The binder covers a largely hydrophobic patch of strands, bordered by short helices and loops bearing charged side chains, on a type II toxin-antitoxin system PemK/MazF family toxin from Chloroflexota. It is a nanobody, numbered sequentially along its chain.

Target: MLERGDIVLARFPFTDRTGTKVRPVLILAEVPGPHRDFLVMFISSQLKQALAGINVILDTAHPAFLRTGLKTASVFKVAKVASLSESLIVGPIGQLDDEMFQVLIGRLVHLLQTGQLPTAD

Starting binder: EVQLAESGGGLVEPGGSLRLSCAASGRTSSILLLGWGRQAPGKQRELVATINSFGSTNYVDSVKGRFTISRDNAKNTVYLQMNSLKPEDTAVYYCNAISLQPGRDIVESWGQGTQVTVSS

Co-folded model of the target and the binder:
């Protein structure tokens, strides 16, 4: 059973000619309804994509890193959210700790409520 | 590591059926996804069907309603039931797995393939 905070691999089936391109995503919520769909946040190993004030970098030294199942330092792309069918999920690889999950949720909610980036700490 | 062995290919008339099987061995508990791809002569390999650890399936549009993927977890085997076969389904069919190996490596494995020929 997939839960909020789980990190999974997902496939984007219409653009990968080999069917091999998978990427990690963070499960934000299950979408209510007759289908098993999930809201997800995209994760990238391209650290240049970290935008100051919104995206969050989790490096390999962070104490929560090992439980994520991520291989390398990664950026959570707070504004890149999508709804995915369970059928596009390859499988789970780890979990994000609750403190970091709430940080990401708070930044997303702030952006949605105000249209502005949160104030950096 | 994961090894994949396909069987069940052959020659069939249009409209006929075949059932492909793929036995997975090795570190099978690390498998996240099983599937089937195919490669027709002169074309790129395409993914045809997948089944994840939750039992959710995905198909390329050209085979929806005709092909059914299923798995038997006790036997570590995945099946592709191919009905209403058409000449354009002629290809080498490959079993596919995505697994999470030690060191957090995401590894994609393919079998050696089995020929399916749909003759007019």
């Amino acid at each position: 059973m997939l839960e909020r905070g789980d990190i999974v691999l997902a496939r984007f089936p219409f653009t990968d000619r080999t069917g091999t391109k998978v990427r990690p995503v963070l499960i934000l919520a299950e979408v209510p309804g007759p289908h098993r769909d999930f809201l997800v946040m995209f994760i990238s190993s391209q650290l240049k994509q970290a935008l100051a004030g919104i995206n969050v970098i989790l490096d390999t030294a962070h104490p929560a890193f090992l439980r994520t199942g991520l291989k390398t330092a990664s950026v959570f792309k707070v504004a890149k959210v999508a709804s995915l069918s369970e059928s596009l999920i390859v499988g789970p690889i780890g979990q994000l700790d609750d403190e970091m999950f709430q940080v990401l949720i708070g930044r997303l909610v702030h952006l949605l409520q105000t249209g502005q980036l949160p104030t950096a700490d | 590591e994961v090894q994949l062995a396909e069987s069940g290919g052959g020659l069939v008339e249009p409209g006929g059926s075949l059932r492909l099987s793929c036995a997975a061995s090795g570190r099978t508990s690390s498998i996240l996804l099983l599937g089937w791809g195919r490669q027709a002569p002169g074309k790129q390999r395409e993914l045809v069907a997948t089944i994840n650890s939750f039992g959710s399936t995905n198909y390329v549009d050209s085979v929806k309603g005709r092909f059914t993927i299923s798995r038997d977890n006790a036997k570590n085997t995945v099946y592709l039931q191919m009905n209403s076969l058409k000449p354009e389904d002629t290809a080498v069919y490959y079993c596919n797995a995505i697994s999470l190996q030690p060191g957090r490596d995401i590894v994609e494995s393919w079998g050696q393939g089995t020929q399916v020929t749909v003759s007019s």

All structures and binding effects here are computed, not measured. Each variant is built from and compared with the reference, the best design so far.

## Variant 1

If we swap Asn52 to Val in CDR2, do we lose predicted affinity?

Result: Yes, it falls sharply. Asn52 hydrogen-bonds to the target backbone at Glu86 and Ile89. Valine's side chain cannot, which probably explains why no reliable pose emerges.

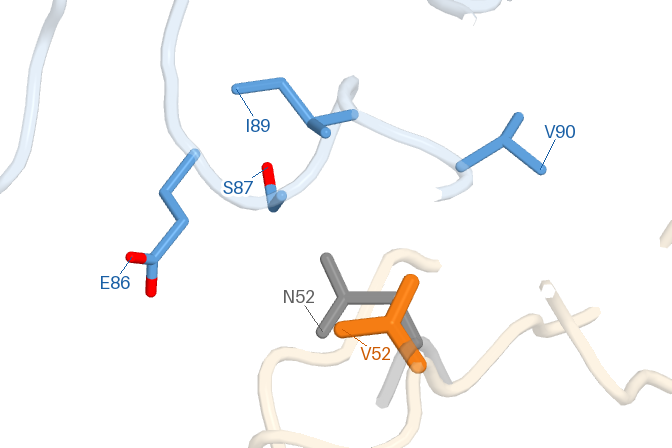
Asn52 to Val overlaid on the earlier pose near target Glu86 and Ile89, with the old side chain gray, the new orange and target residues blue. The close-ups each come from a single predicted structure, whose polar contacts are dashed; only those that persist from model to model count as bonds in the text.

## Variant 2

True or false: with Asn58 to Asp in CDR2, predicted binding weakens?

Result: False; it strengthens. Asn58 only grazes target Ser87 and Leu88, whereas aspartate forms salt bridges with target Arg11 and Arg17, so charge pairing is the likely benefit. This becomes the reference.

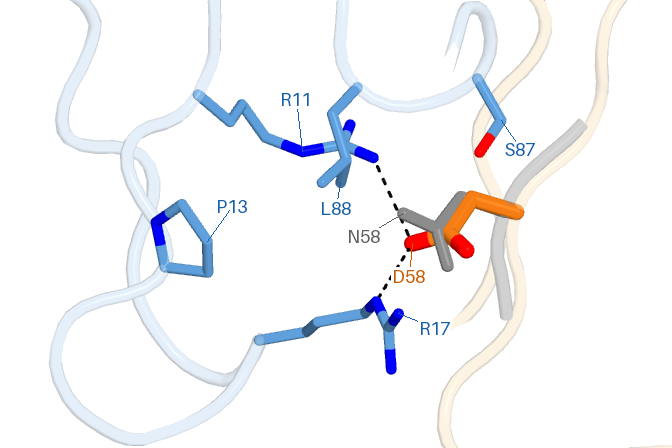
Asn58 to Asp beside target Arg11, Arg17, Ser87 and Leu88.

## Variant 3

Does Phe54 to Leu in CDR2 retain, exceed or fall short of the reference's predicted binding?

Result: It roughly retains it. Both side chains rest against target Leu2 and Glu86, suggesting that hydrophobic bulk suffices without a ring. Phe54 stays.

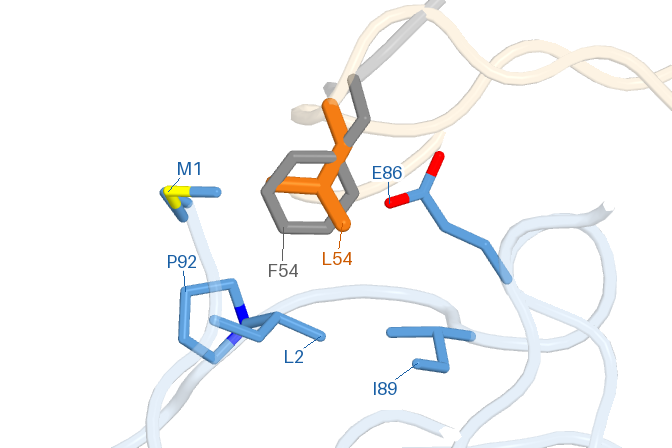
Phe54 to Leu beside target Leu2 and Glu86.

## Variant 4

Which way do Ser53 to Arg and Ser56 to Gly, both in CDR2, shift predicted affinity?

Result: Steeply downward, with no dependable pose. Ser53 lies lightly against target Val90 and Pro92, while Ser56 hydrogen-bonds to target Glu86 and touches Ser87. Arginine may crowd the first site and glycine removes the hydroxyl at the second; either could be responsible.

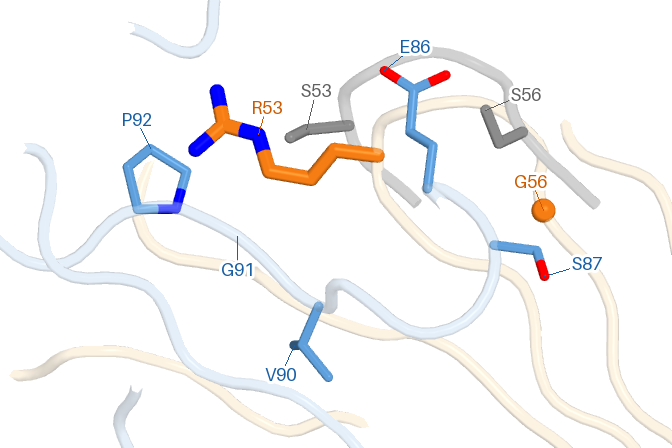
Ser53 to Arg and Ser56 to Gly near target Glu86, Ser87, Val90 and Pro92.

## Variant 5

Is the CDR2 variant with Asn52 to Asp and Ser56 to Asp a predicted improvement?

Result: No, a large step backward, and its placement is uncertain. Both original side chains can donate hydrogen bonds around target Glu86. Aspartates cannot, and their charge plausibly repels that glutamate.

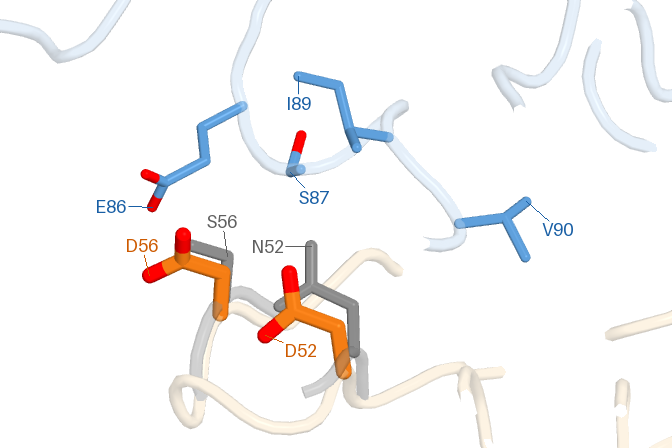
Asn52 to Asp and Ser56 to Asp overlaid on the earlier pose near target Glu86, Ser87 and Ile89.

## Variant 6

If we swap Leu32 to Tyr in CDR1 and Leu100 to Val in CDR3, do we lose predicted affinity?

Result: Yes, heavily, and no convincing pose appears. In the reference, Leu32 sits on target Val90 and Gly91, and Leu100 on Ile93. Tyrosine may be too bulky against that strand, but this pair cannot separate the effects.

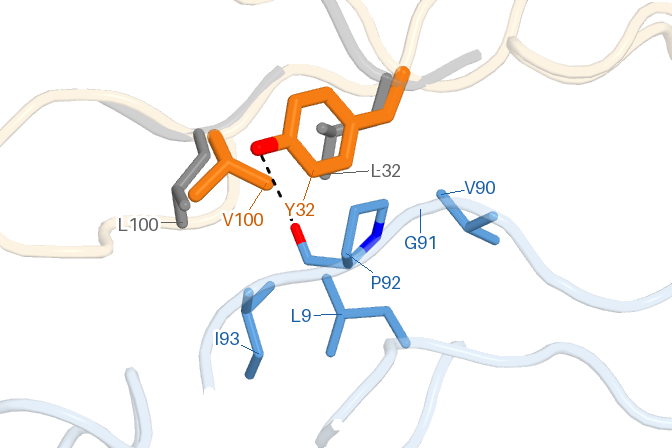
Leu32 to Tyr and Leu100 to Val near target Val90, Gly91 and Ile93.

## Variant 7

True or false: with Leu33 to Ala in CDR1, predicted binding weakens?

Result: False; it improves. Alanine still touches target Val90. The binder's framework Leu47 gains a backbone hydrogen bond with target Arg17 and contact with Gly19, and Asn52 now rests on target Ile89, though Asp58 loses its salt bridge to Arg11. The smaller side chain may let the binder settle differently. This becomes the reference.

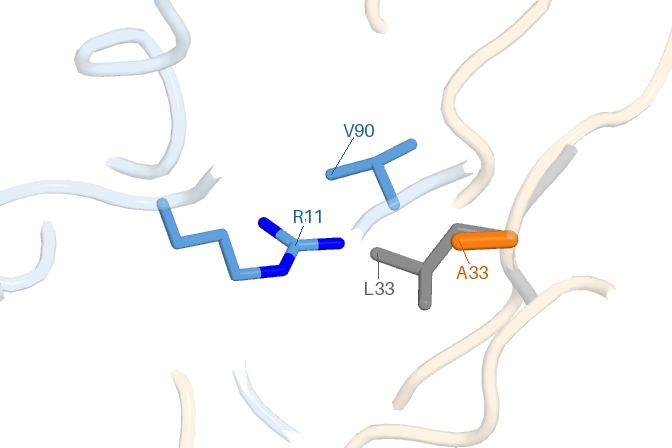
Leu33 to Ala beside target Arg11 and Val90.

## Variant 8

Does the CDR2 variant with Asn52 to Arg and Ser53 to Arg retain, exceed or fall short of the reference's predicted binding?

Result: It falls far short, without a trustworthy pose. In the reference, Asn52 hydrogen-bonds to the target backbone at Glu86 and Ile89, and Ser53 does so at Val90. Long arginines probably cannot fit such a close approach.

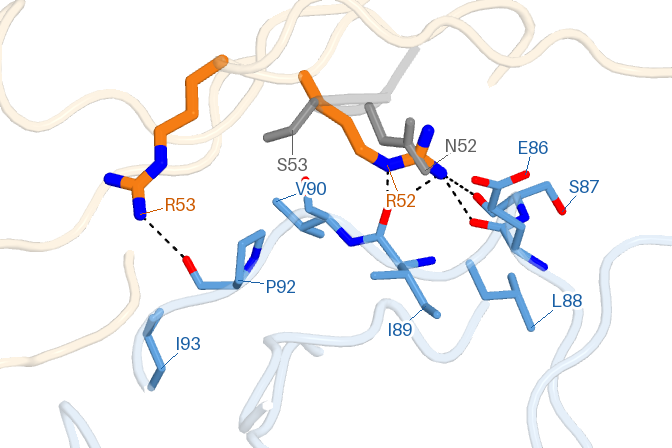
Asn52 to Arg and Ser53 to Arg near target Glu86, Ile89 and Val90.

## Variant 9

Which way do Leu32 to Ala in CDR1 and Leu100 to Tyr in CDR3 shift predicted affinity?

Result: Sharply downward. Ala32 hardly reaches target Val90, which leucine covers. Tyr100 keeps target Ile93, adds Leu9 and hydrogen-bonds to the Pro92 backbone. Elsewhere in CDR3, Gly103 and Ile106 gain contacts, but Arg104 loses its hold on target Leu66 and Gly69. Poorer hydrophobic cover or a displaced loop could outweigh the additions.

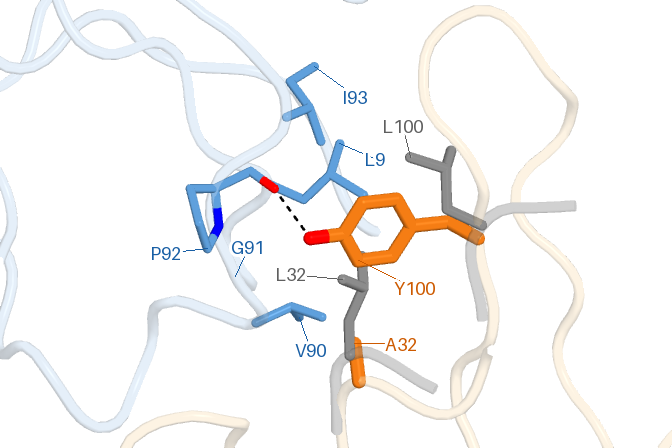
Leu32 to Ala and Leu100 to Tyr beside target Leu9, Val90, Pro92 and Ile93.

## Variant 10

Is the variant with Phe54 to Leu in CDR2 and Ile106 to Val in CDR3 a predicted improvement?

Result: No, roughly equal. Leu54 keeps target Leu2 and Glu86 but loses Pro92, while Val106 keeps target Leu9 and adds Val22. Binder Leu47 slips off target Gly19. Both sites seem to tolerate a smaller hydrophobic residue; the reference stands.

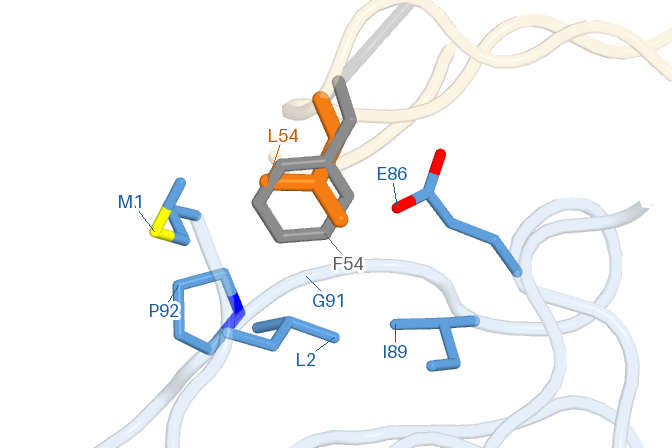
Phe54 to Leu beside target Leu2, Glu86 and Pro92.

## Variant 11

If we swap Ala33 to Val in CDR1 and Ser53 to Val in CDR2, do we lose predicted affinity?

Result: Yes, severely, with no credible pose. Ala33 touches target Val90, and Ser53 hydrogen-bonds to its backbone. Branched valines may crowd this spot, and Val53 lacks a hydroxyl. Since leucine is accommodated at 33, position 53 is the likelier problem, though neither swap is tested alone.

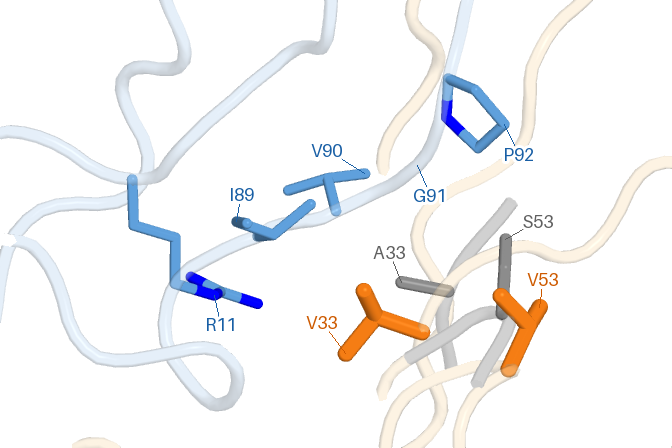
Ala33 to Val and Ser53 to Val near target Ile89, Val90 and Pro92.

## Variant 12

True or false: with Leu32 to His in CDR1 and Ser56 to Arg in CDR2, predicted binding weakens?

Result: True, and greatly. His32 still meets target Val90 but is more polar than leucine. Arg56 trades serine's hydrogen bond to target Glu86 for a salt bridge, yet approaches the like-charged target Arg36. Binder Leu47, Asn52 and Phe54 also lose packing. Repulsion and a poorer hydrophobic match may both contribute.

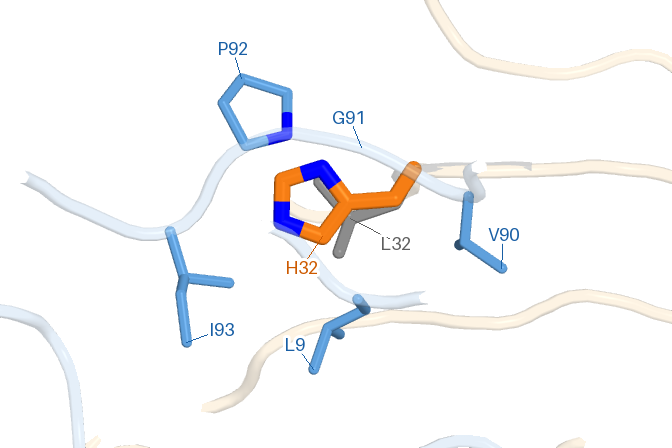
Leu32 to His beside target Leu9, Val90 and Gly91.

## Variant 13

Does the variant with Leu32 to Val in CDR1 and Gly103 to Thr in CDR3 retain, exceed or fall short of the reference's predicted binding?

Result: It falls short. Val32 still touches target Val90, and Thr103, like glycine, only brushes target Lys71. Binder Leu47 loses target Arg17 and Gly19, and Arg104 loses its packing against Leu66. The local contacts do not explain the drop.

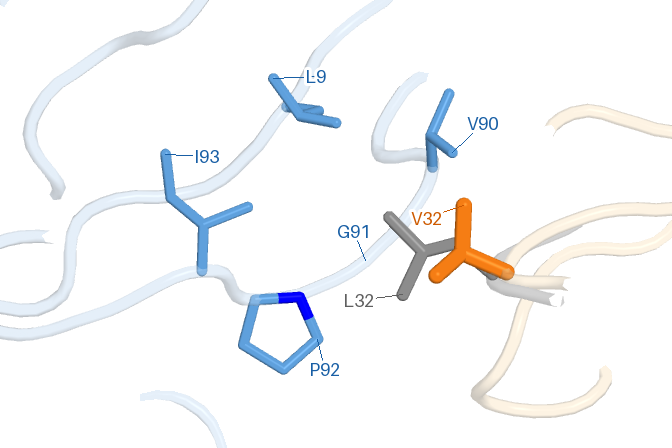
Leu32 to Val beside target Leu9, Val90 and Gly91.

## Variant 14

Which way does Gly103 to Leu in CDR3 shift predicted affinity?

Result: Neither way appreciably. Both residues merely skim target Lys71, and binder Leu47 loses contact with target Gly19. Position 103 appears to have room to spare, which tentatively implicates Val32 in the previous drop. Gly103 stays.

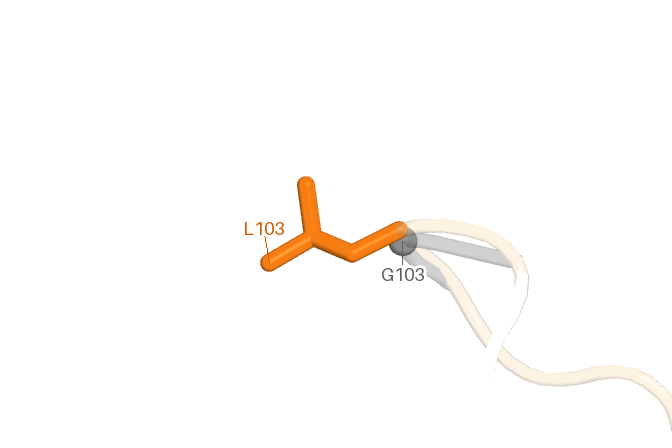
Gly103 to Leu, with no target residue close enough to draw.

## Variant 15

Is the CDR3 variant with Leu100 to Val and Gln101 to Asn a predicted improvement?

Result: Yes, an improvement. Val100 only grazes target Leu9 and Ile93, where leucine rests on Ile93, and neither residue at 101 makes lasting contact. Binder Leu32 gains packing on target Gly91 and Asp105 on Lys71, while Leu47 releases Arg17 and Gly19. The benefit may be indirect and cannot be assigned to one swap, but it casts suspicion on Tyr32 in variant 6. Both swaps are kept.

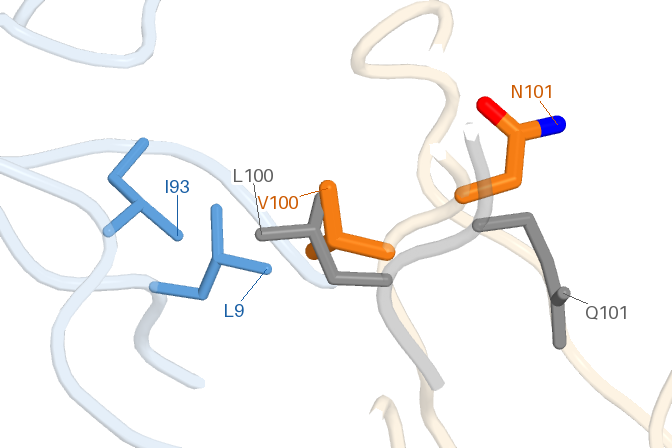
Leu100 to Val and Gln101 to Asn near target Leu9 and Ile93.

## What this target favors

The best design carries Leu33 to Ala, Asn58 to Asp, Leu100 to Val and Gln101 to Asn. It has a confidently modelled interface and is predicted to bind far better than the start.

Final binder: EVQLAESGGGLVEPGGSLRLSCAASGRTSSILALGWGRQAPGKQRELVATINSFGSTDYVDSVKGRFTISRDNAKNTVYLQMNSLKPEDTAVYYCNAISVNPGRDIVESWGQGTQVTVSS

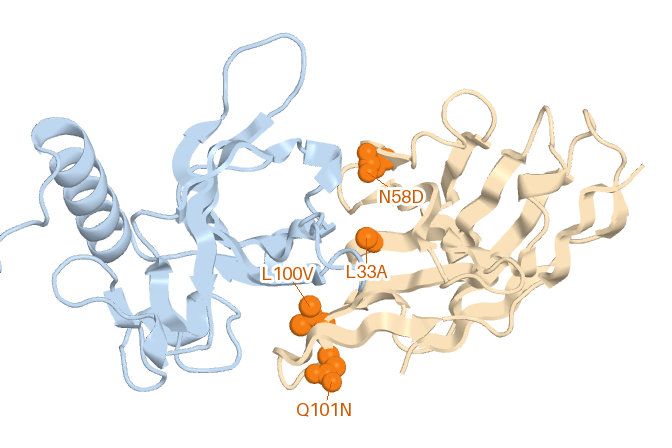
The final complex, with the target pale blue, the binder pale orange and side chains changed from the start as orange spheres.

The predictions favor compact polar residues in CDR2: Asn52 and Ser53 hydrogen-bonding to the target backbone at Glu86, Ile89 and Val90, and Ser56 to Glu86. Aspartate is favored at binder position 58, although its salt bridges do not persist and it finally rests on target Ser87.

Target Leu9, Val90 and Gly91 call for hydrophobic cover, supplied by binder Leu32, a small Ala33, Ile98 and isoleucine or valine at 106. Position 54 accepts phenylalanine or leucine, and valine suits 100 alongside Asn101. In CDR3, Arg104 bonds to the target backbone at Leu66 and Leu70, and Asp105 pairs with target Lys71, though neither is varied here.

The predictions discourage replacing Leu32 or putting bulky, charged or nonpolar residues at 52, 53 and 56, with the caveat that most of this evidence comes from paired swaps.